The target is acyl-CoA-binding protein from Bacteroidota.

Target sequence: MELQELFEQAVAGTKTLTEKPDNETLLKLYSLYKQATEGDNAESGPSNPFDFVAKFKHEAWDKLKGTSREEAMEKYIALVNVLKGQ

Starting antibody Fv, numbered sequentially along each chain: VH: QVQLVQSGAEVKKPGASVKVSCKAFGYVFFYHFIHWVRQAPGQGLEWVGWIEILFDLTRYAQKFQGRVTMTRDTSISTAYMELSRLRSDDTAVYYCARGNDRTKGALDSWGQGTMVTVSS VL: DIQMTQSPSSVSASVGDRVTIACQASQYVSNYLNWYQQRPGKAPQLLIYAASNLQSGVPSRFSGSGSGTDFTLTINSLQPEDFATYYCQQNYYPPFTFGGGTKLEIK

This is the structural model for those sequences.
């Protein structure tokens, strides 16, 4: 099964998690997803500069600069597998 | 292709509530905002609020605070806006729109709109 | 709330003209300024985000400029399909207010 297909299955799998991950894990899922699908963060600032969630999302994605899309996909899949395996 | 499909037109009496749905297609709903924007007949655009889908967090314009509730169901990629204690000046087309982090939160995809008419 | 003032409220121009629409914020919004086009009977569509970035699929005759409080949308060679109402919106500080709109009529 190709990496892209495994990644798409992992993304779909987050809809069916039985317990909501904590906020740190949600940020990791978000940032890895963005790095995997869009590459390095090219935005100069968050989507909403006065919302802490938007700031944390921007910063978390920004920290992944230089991570290849393939590596981000692999890390995303691994994180989802851990969450499902619990 | 990104698409937001909204529920059909509603006719309500003053004092009633309305709940509008917005189903997302063609992108991963979980990782984006949904905003609600309304437009009264012949008028401009008015921001009602947003829901951040990942954390299930909402922000409402103060004039709607206490009357509006925004929710989502990630299992069916659907957002909802409920507006209560309706009055005639709530008559408008209500749009859902995706806020995208790639566009610094700009509303890069819009639903077709839902006409809500409040009349006695 | 941050008030967004658009001018003019309407403009009539000929095909091929250069049209400029102004938008002024009552408070600093950095480059968190977006432009939308709304054709009659249709939902708005994003034209410009972050003051000057052209949305994918938008013709290059559209451009945006400005920062802070003063912004402009420019259409360099007006086409018949550009008949629409144009809105600016700040998304710097909620509520994310829109300008009053500029109705562009082709004549």
């Amino acid at each position: 099964m190709e990496l892209q297909e495994l990644f798409e299955q992992a993304v779909a799998g987050t809809k069916t998690l039985t317990e909501k991950p904590d906020n740190e894990t949600l940020l990791k899922l978000y940032s890895l997803y963005k790095q995997a699908t869009e590459g390095d963060n090219a935005e100069s600032g968050p989507s909403n500069p006065f919302d802490f969630v938007a700031k944390f999302k921007h910063e978390a994605w920004d920290k992944l600069k230089g991570t290849s899309r393939e590596e981000a996909m692999e890390k995303y899949i691994a994180l989802v597998n851990v969450l499902k395996g619990q | 292709q990104v698409q937001l499909v909204q529920s059909g037109a509603e006719v309500k009496k003053p004092g009633a509530s309305v709940k509008v749905s917005c189903k997302a297609f063609g992108y991963v709903f979980f990782y984006h905002f949904i905003h609600w924007v309304r437009q009264a007949p012949g008028q401009g655009l008015e921001w009602v609020g947003w829901i951040e889908i990942l954390f299930d967090l909402t922000r409402y314009a103060q004039k709607f605070q206490g009357r509006v509730t925004m929710t989502r169901d990630t299992s069916i990629s659907t957002a909802y806006m409920e507006l209560s204690r309706l009055r005639s000046d709530d008559t408008a087309v209500y749009y859902c729109a995706r806020g995208n982090d790639r566009t610094k939160g700009a509303l890069d995809s819009w639903g077709q709109g839902t006409m809500v008419t409040v009349s006695s | 709330d941050i008030q967004m003032t658009q001018s003019p409220s309407s403009v009539s121009a000929s095909v091929g003209d250069r049209v400029t629409i102004a938008c002024q914020a009552s408070q600093y919004v950095s480059n968190y300024l977006n432009w939308y086009q709304q054709r009659p009977g249709k939902a708005p569509q994003l034209l410009i985000y972050a003051a000057s970035n052209l949305q994918s699929g938008v013709p290059s005759r559209f451009s945006g400029s400005g920062s802070g409080t003063d912004f402009t949308l420019t259409i360099n060679s007006l086409q018949p399909e550009d008949f629409a109402t144009y809105y600016c919106q700040q998304n710097y500080y909620p509520p994310f207010t829109f300008g009053g709109g500029t109705k562009l009529e082709i004549k």

The structures and changes in binding described here are all predictions, not measurements.

Q: Could you tell me whether heavy p.Tyr31Met with light p.Tyr92Met tends to improve or spoil binding?

A: The pair tends to spoil predicted binding, so the start remains the running best. Heavy Tyr31 in CDR-H1 nestles among target Leu29, Tyr30, Tyr33 and Tyr76, hydrogen-bonding to the last. Light Tyr92 in CDR-L3 rests on target Pro49 and Phe50. Flexible methionines may replace these rings poorly, but the variant cannot be placed reliably on the target.

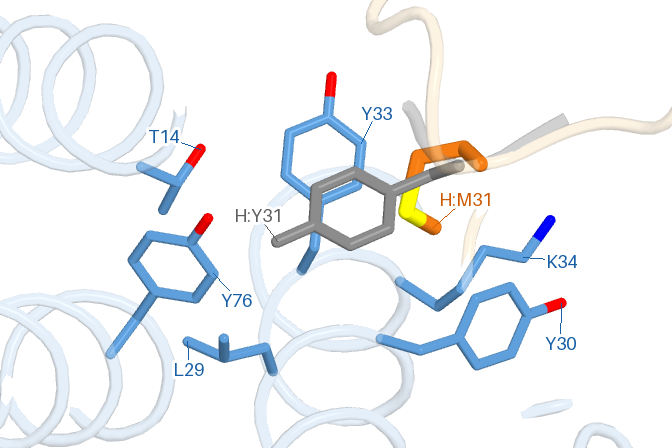
Heavy p.Tyr31Met, with the old side chain gray, the new one orange, and target residues including Tyr30, Tyr33 and Tyr76 blue. These views use one predicted model apiece and draw its polar contacts as dashes; a bond that most other predictions lack is treated as absent in the text.

Q: What does heavy p.Phe30Leu do to binding?

A: It greatly strengthens predicted binding and is carried forward. In CDR-H1, heavy Phe30 only grazes target Thr14 and Leu26, and leucine brushes Thr14 alone. Heavy Asp101 also loses a hydrogen bond to target Ser47. These contacts do not explain the gain, though a smaller side chain might let the loop settle more easily.

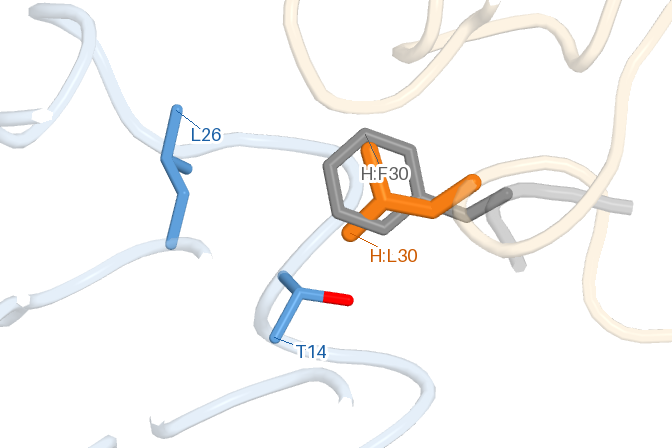
Heavy p.Phe30Leu beside target Thr14 and Leu26.

Q: If I may ask, does heavy p.Glu52Ser reduce the binder's hold on the target?

A: No, the predicted hold is about the same, and the swap is not kept. Serine at this CDR-H2 position gives up a salt bridge to target Lys57 and most of the contact with target Val53. New contacts may compensate: heavy Asp101 and the heavy Tyr31 backbone engage that lysine, while heavy Phe33 meets the valine.

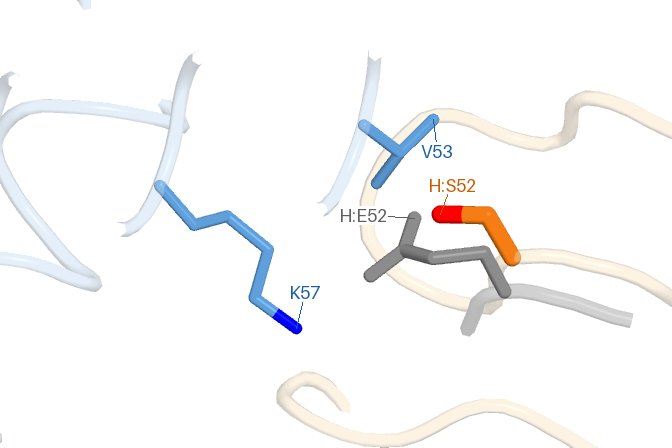
Heavy p.Glu52Ser beside target Val53 and Lys57.

Q: Does heavy p.Tyr31Asn with heavy p.Arg102Lys gain or lose affinity compared with the running best?

A: It loses a great deal of predicted affinity. Asparagine lacks the broad ring that heavy Tyr31 sets against the target's tyrosines. In CDR-H3, lysine keeps the positive charge with which heavy Arg102 pairs with target Glu38, but changes its geometry. No dependable complex emerges, and the two effects cannot be separated.

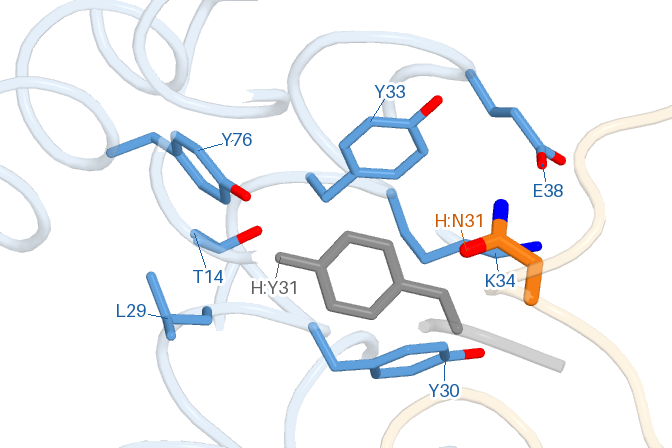
Heavy p.Tyr31Asn with target Leu29, Tyr30, Tyr33 and Tyr76.

Q: Is binding lower or higher after heavy p.Phe55Leu with heavy p.Arg102Glu?

A: Higher, as predicted, and both swaps join the running best. In CDR-H2, heavy Leu55 keeps the ring's contacts with target Asn23, Leu26 and Val53, leaving target Leu27 to neighbouring heavy Leu54. Heavy Glu102 trades arginine's salt bridge to target Glu38 for one to target Lys34, though Glu38 stays close and may repel it. This patch thus offers a partner for either charge. The trial alone cannot say which swap helps.

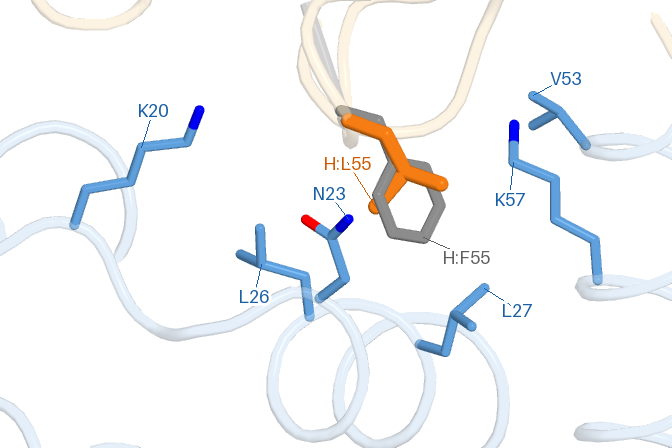
Heavy p.Phe55Leu among target Asn23, Leu26, Leu27 and Val53.

Q: Could you tell me whether light p.Tyr92Asp tends to improve or spoil binding?

A: It tends to spoil modelled binding and is set aside. The backbone hydrogen bond to target Asn48 survives, but the ring's contacts with target Pro49 and Phe50 vanish. Light Tyr32 also loses contacts with the same loop. A short, charged side chain probably covers this nonpolar surface poorly.

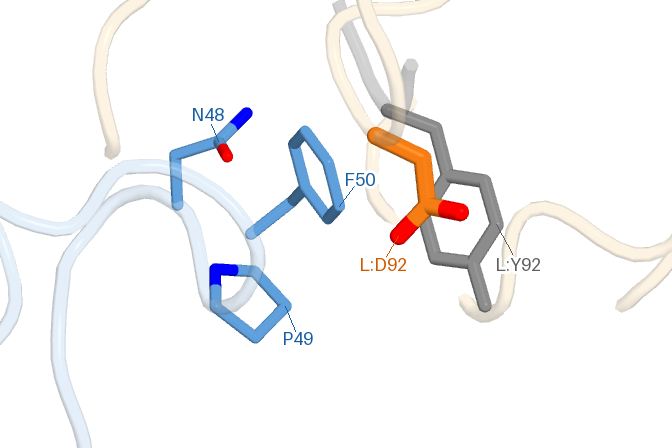
Light p.Tyr92Asp beside target Asn48, Pro49 and Phe50.

Q: What does heavy p.Leu54Ile with light p.Tyr32Phe do to binding?

A: The pair sharply weakens predicted binding. Heavy Leu54 in CDR-H2 fits among target Leu26, Leu27, Tyr30 and Lys57. Light Tyr32 in CDR-L1 lies along target Ser47 to Pro49 and hydrogen-bonds to the Ser47 backbone. Isoleucine branches nearer the main chain, and phenylalanine has no hydroxyl. Either could matter, but the variant's placement is too uncertain to tell.

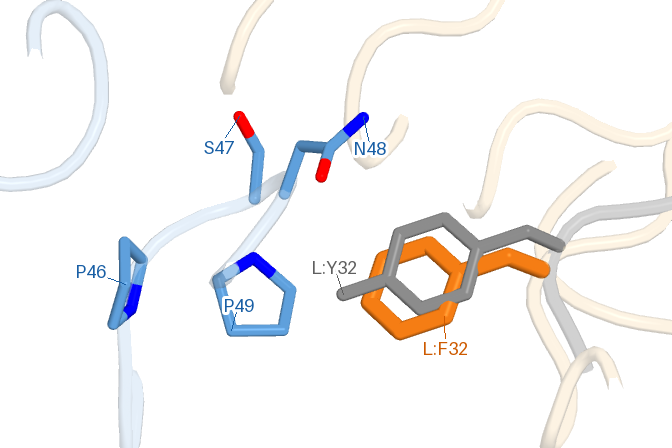
Light p.Tyr32Phe beside target Pro46, Ser47, Asn48 and Pro49.

Q: May I ask whether heavy p.Leu54Phe reduces the binder's hold?

A: Yes, the predicted hold is greatly reduced. Phenylalanine is still hydrophobic, but its rigid ring may not fit the space leucine occupies between target Leu26, Leu27 and Tyr30. That is an inference from the old contacts, since the variant finds no convincing position.

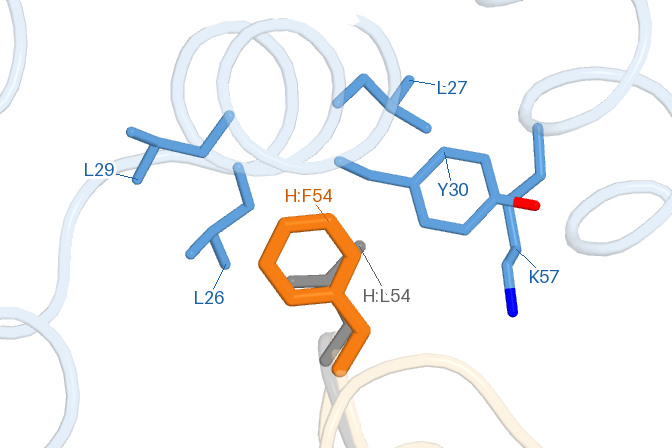
Heavy p.Leu54Phe with target Leu26, Leu27, Tyr30 and Lys57.

Q: Does heavy p.Leu30Val with heavy p.Asp101Glu gain or lose affinity against the running best?

A: It loses much of its computed affinity. Heavy Leu30 only skims target Thr14, whereas heavy Asp101 in CDR-H3 hydrogen-bonds to target Tyr30 and Ser47. Glutamate's extra carbon could carry the acid past those partners. With no trustworthy structure, however, an effect of valine on CDR-H1 is also possible.

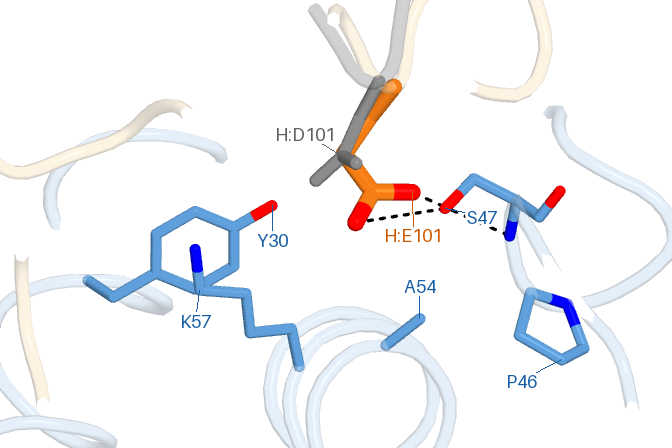
Heavy p.Asp101Glu with target Tyr30, Ser47 and Lys57.

Q: Is binding lower or higher after heavy p.Tyr31Phe with light p.Gln55Glu?

A: Far lower, by prediction. Heavy Phe31 still lies against target Leu29, Tyr30 and Tyr33, and its backbone bonds to target Lys57, but both the packing and the hydrogen bond with target Tyr76 are gone. Light position 55, in CDR-L2, has no lasting target contact before or after. The missing hydroxyl is a plausible cause, although the added charge cannot be excluded.

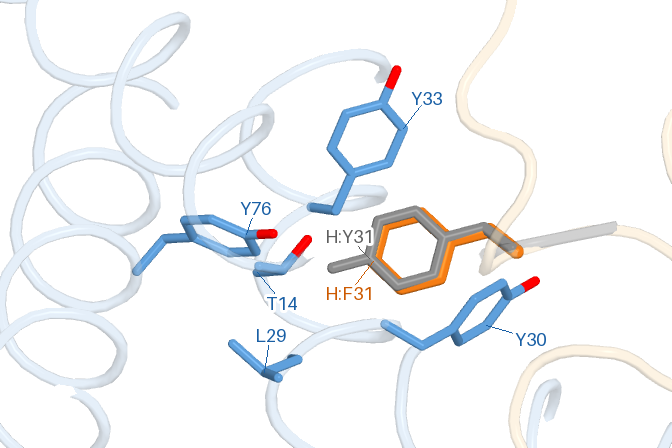
Heavy p.Tyr31Phe among target Leu29, Tyr30, Tyr33 and Tyr76.

Q: Would you let me know whether heavy p.Tyr31Leu tends to improve or spoil binding?

A: It spoils predicted binding severely. This trial changes heavy Tyr31 alone, so the loss belongs to that position. The new contacts are uncertain, but leucine has neither a ring for the target's tyrosine cluster nor a hydroxyl for target Tyr76. Hydrophobicity by itself seems insufficient.

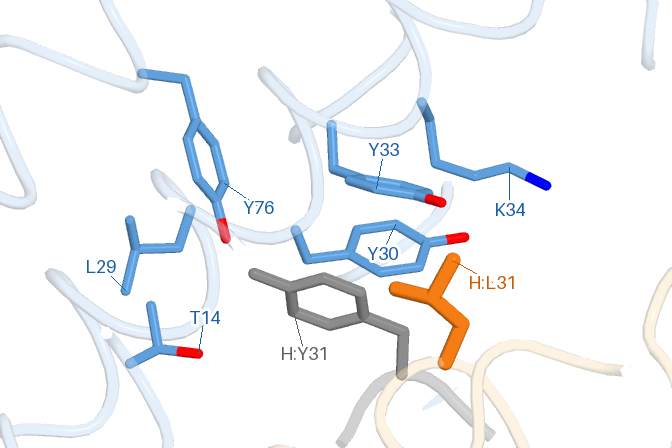
Heavy p.Tyr31Leu with target Leu29, Tyr30, Tyr33 and Tyr76.

Q: What does heavy p.Leu54Trp do to binding?

A: It greatly weakens computed binding. Leucine's fit against target Leu26, Leu27, Tyr30 and Lys57 gives way to a poorly defined complex. Together with the phenylalanine result, this suggests a site with too little room for an aromatic ring.

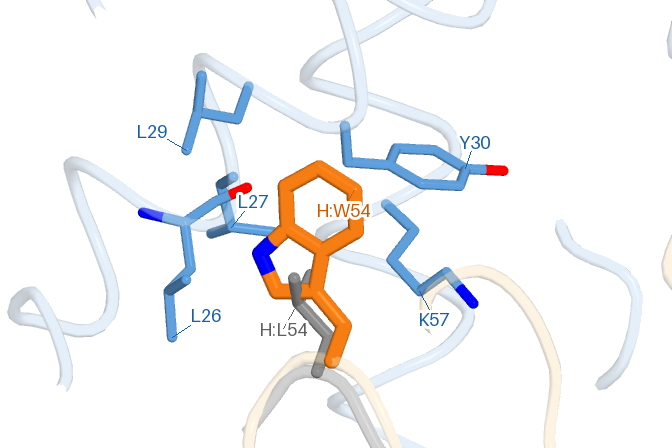
Heavy p.Leu54Trp with target Leu26, Leu27, Tyr30 and Lys57.

Q: If you don't mind my asking, does heavy p.Leu30Asp with heavy p.Gly105Arg reduce the hold?

A: Yes, the modelled hold is reduced. Heavy Asp30 brushes target Lys15 where leucine brushed Thr14. In CDR-H3, heavy Gly105 scarcely meets target Ser47, while arginine reaches target Ala54 and forms a salt bridge with target Asp51, close to the like charge of target Lys57. Meanwhile heavy Tyr31 loses its packing against target Leu29 and Tyr76. New polar contacts apparently fail to repay the disturbed packing.

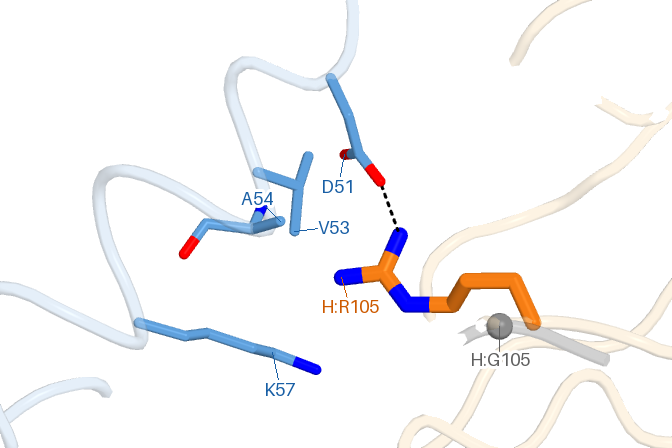
Heavy p.Gly105Arg near target Asp51, Val53, Ala54 and Lys57.

Q: Does heavy p.Val28Tyr with heavy p.Asp101Ile gain or lose affinity relative to the running best?

A: It loses predicted affinity by a wide margin. Heavy Val28 in CDR-H1 sits against target Val11 and Tyr33, where tyrosine may be too bulky. Isoleucine cannot make heavy Asp101's side-chain hydrogen bonds to target Tyr30 and Ser47. The variant has no reliable bound arrangement, and either swap could be responsible.

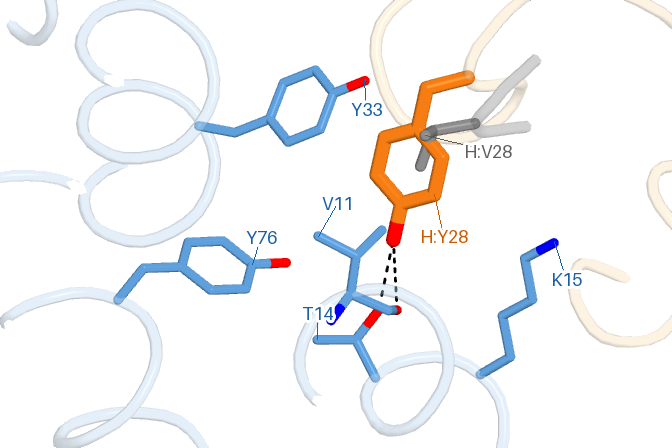
Heavy p.Val28Tyr with target Val11, Thr14, Lys15 and Tyr33.

Q: Is binding lower or higher after heavy p.Glu52Ser with light p.Phe96Trp?

A: Predicted binding is higher, and both swaps are carried forward. In CDR-L3, light Phe96 hardly reaches target Asn48, while the larger tryptophan rests against target Asp51. Heavy Ser52 keeps contact with target Val53, and the salt bridge to target Lys57 passes to heavy Asp101, which lets go of target Ser47. Serine alone made little difference earlier, which points toward tryptophan, but the background has changed and the swaps may cooperate.

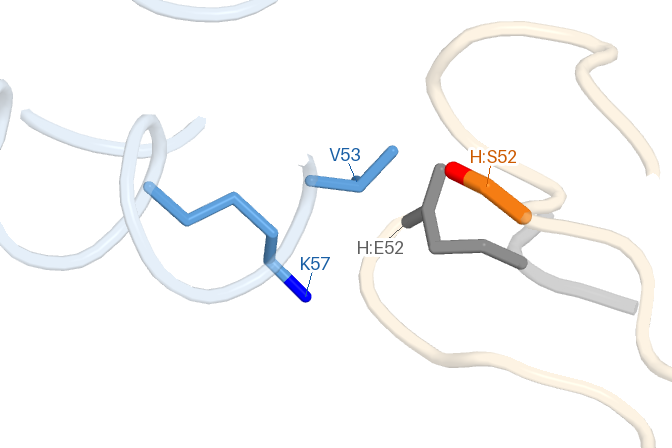
Heavy p.Glu52Ser next to target Val53 and Lys57.

Q: Could you tell me whether light p.Asn91Asp tends to improve or spoil binding?

A: It spoils computed binding badly. This CDR-L3 residue keeps its backbone hydrogen bond to target Asn48, yet packing is lost between light Trp96 and target Asp51, light Tyr92 and target Asn48, and heavy Trp50 and target Val53. Since the size barely changes, the new charge may be unsettling its surroundings.

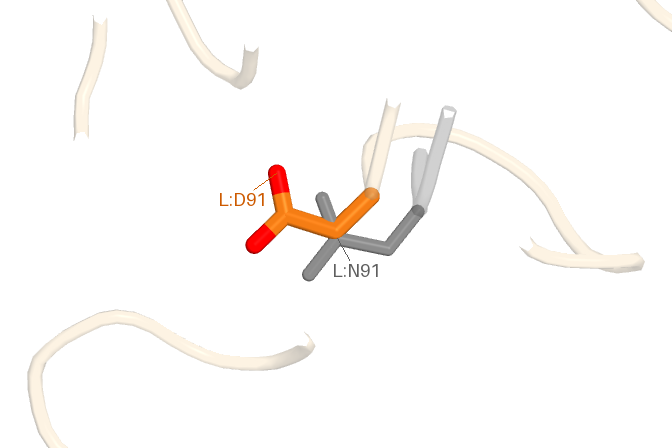
Light p.Asn91Asp, with no target residue close enough to be drawn.

Q: What does heavy p.Leu55Phe do to binding?

A: It weakens predicted binding, so leucine stays. The restored ring adds contact with target Leu27, but heavy Trp50 and Ser52 slip off target Val53, and heavy Leu54 off target Lys57. The extra bulk seems to cost its neighbours more than it gains. This trial isolates a preference for heavy Leu55, while the contribution of heavy Glu102 remains unknown.

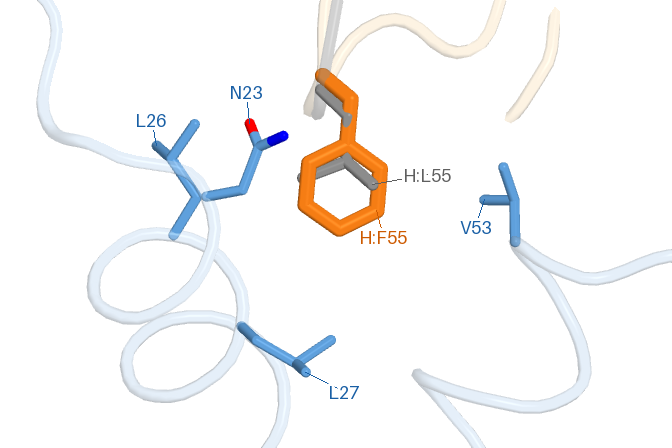
Heavy p.Leu55Phe among target Asn23, Leu26, Leu27 and Val53.

Q: May I ask whether heavy p.His32Asp with heavy p.Asp101Asn reduces the hold?

A: Yes, the predicted hold is greatly reduced. Heavy His32 in CDR-H1 only grazes target Lys57, whereas heavy Asp101 forms a salt bridge with it and hydrogen-bonds to target Tyr30. Asparagine removes that charge, and an acid at heavy position 32 may be poorly placed to replace it. The complex is too uncertain to confirm this, and neither swap is tested alone.

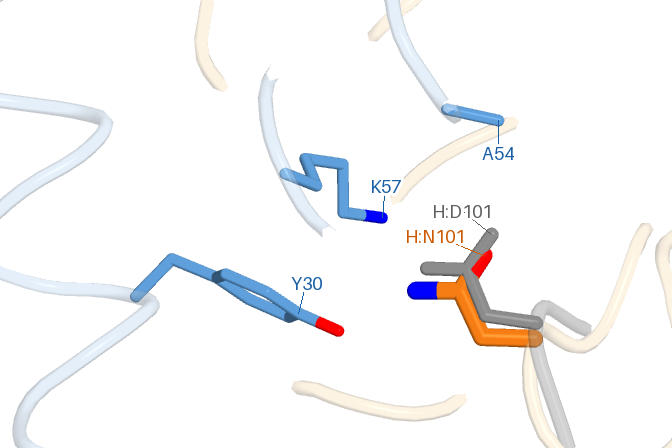
Heavy p.Asp101Asn, laid onto the earlier design's pose, with target Tyr30, Ala54 and Lys57.

Q: Which design ranks best overall?

A: The one carrying heavy p.Phe30Leu, p.Glu52Ser, p.Phe55Leu and p.Arg102Glu with light p.Phe96Trp. Its predicted binding is far better than the start's, and its interface is modelled with confidence.

Final sequence: VH: QVQLVQSGAEVKKPGASVKVSCKAFGYVFLYHFIHWVRQAPGQGLEWVGWISILLDLTRYAQKFQGRVTMTRDTSISTAYMELSRLRSDDTAVYYCARGNDETKGALDSWGQGTMVTVSS VL: DIQMTQSPSSVSASVGDRVTIACQASQYVSNYLNWYQQRPGKAPQLLIYAASNLQSGVPSRFSGSGSGTDFTLTINSLQPEDFATYYCQQNYYPPWTFGGGTKLEIK

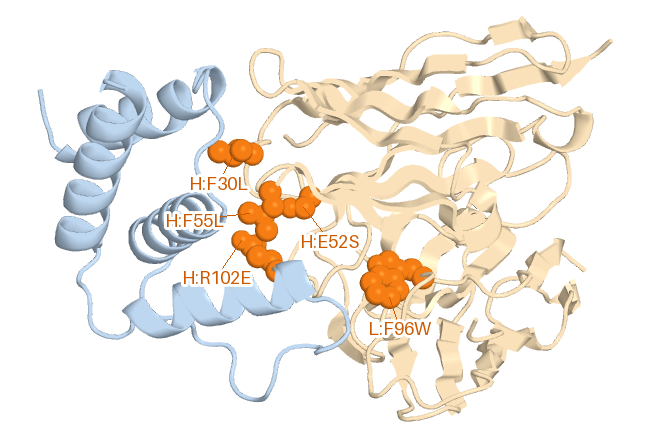
The whole final complex, with the target pale blue, the binder pale orange and the side chains that differ from the start as orange spheres.

Q: What does this target want from a binder?

A: Against the target's helices, the predictions favor tyrosine at heavy 31, with its ring among target Leu29, Tyr30 and Tyr33 and its hydroxyl toward target Tyr76. They favor leucine over aromatic rings at heavy 54 and 55, beside target Leu26, and over phenylalanine at the peripheral heavy 30. Aspartate at heavy 101 appears to suit target Tyr30 and Lys57, though every replacement there comes with another swap.

Along the target loop from Asn48 to Asp51, they favor an aromatic residue at light 92 and neutral asparagine at light 91. Tryptophan at light 96 is favored in combination with serine at heavy 52.

The predictions argue against removing the heavy Tyr31 ring, enlarging heavy 54 or 55, and placing acids at light 91 or 92. They also suggest judging any new contact by what happens to the packing around it.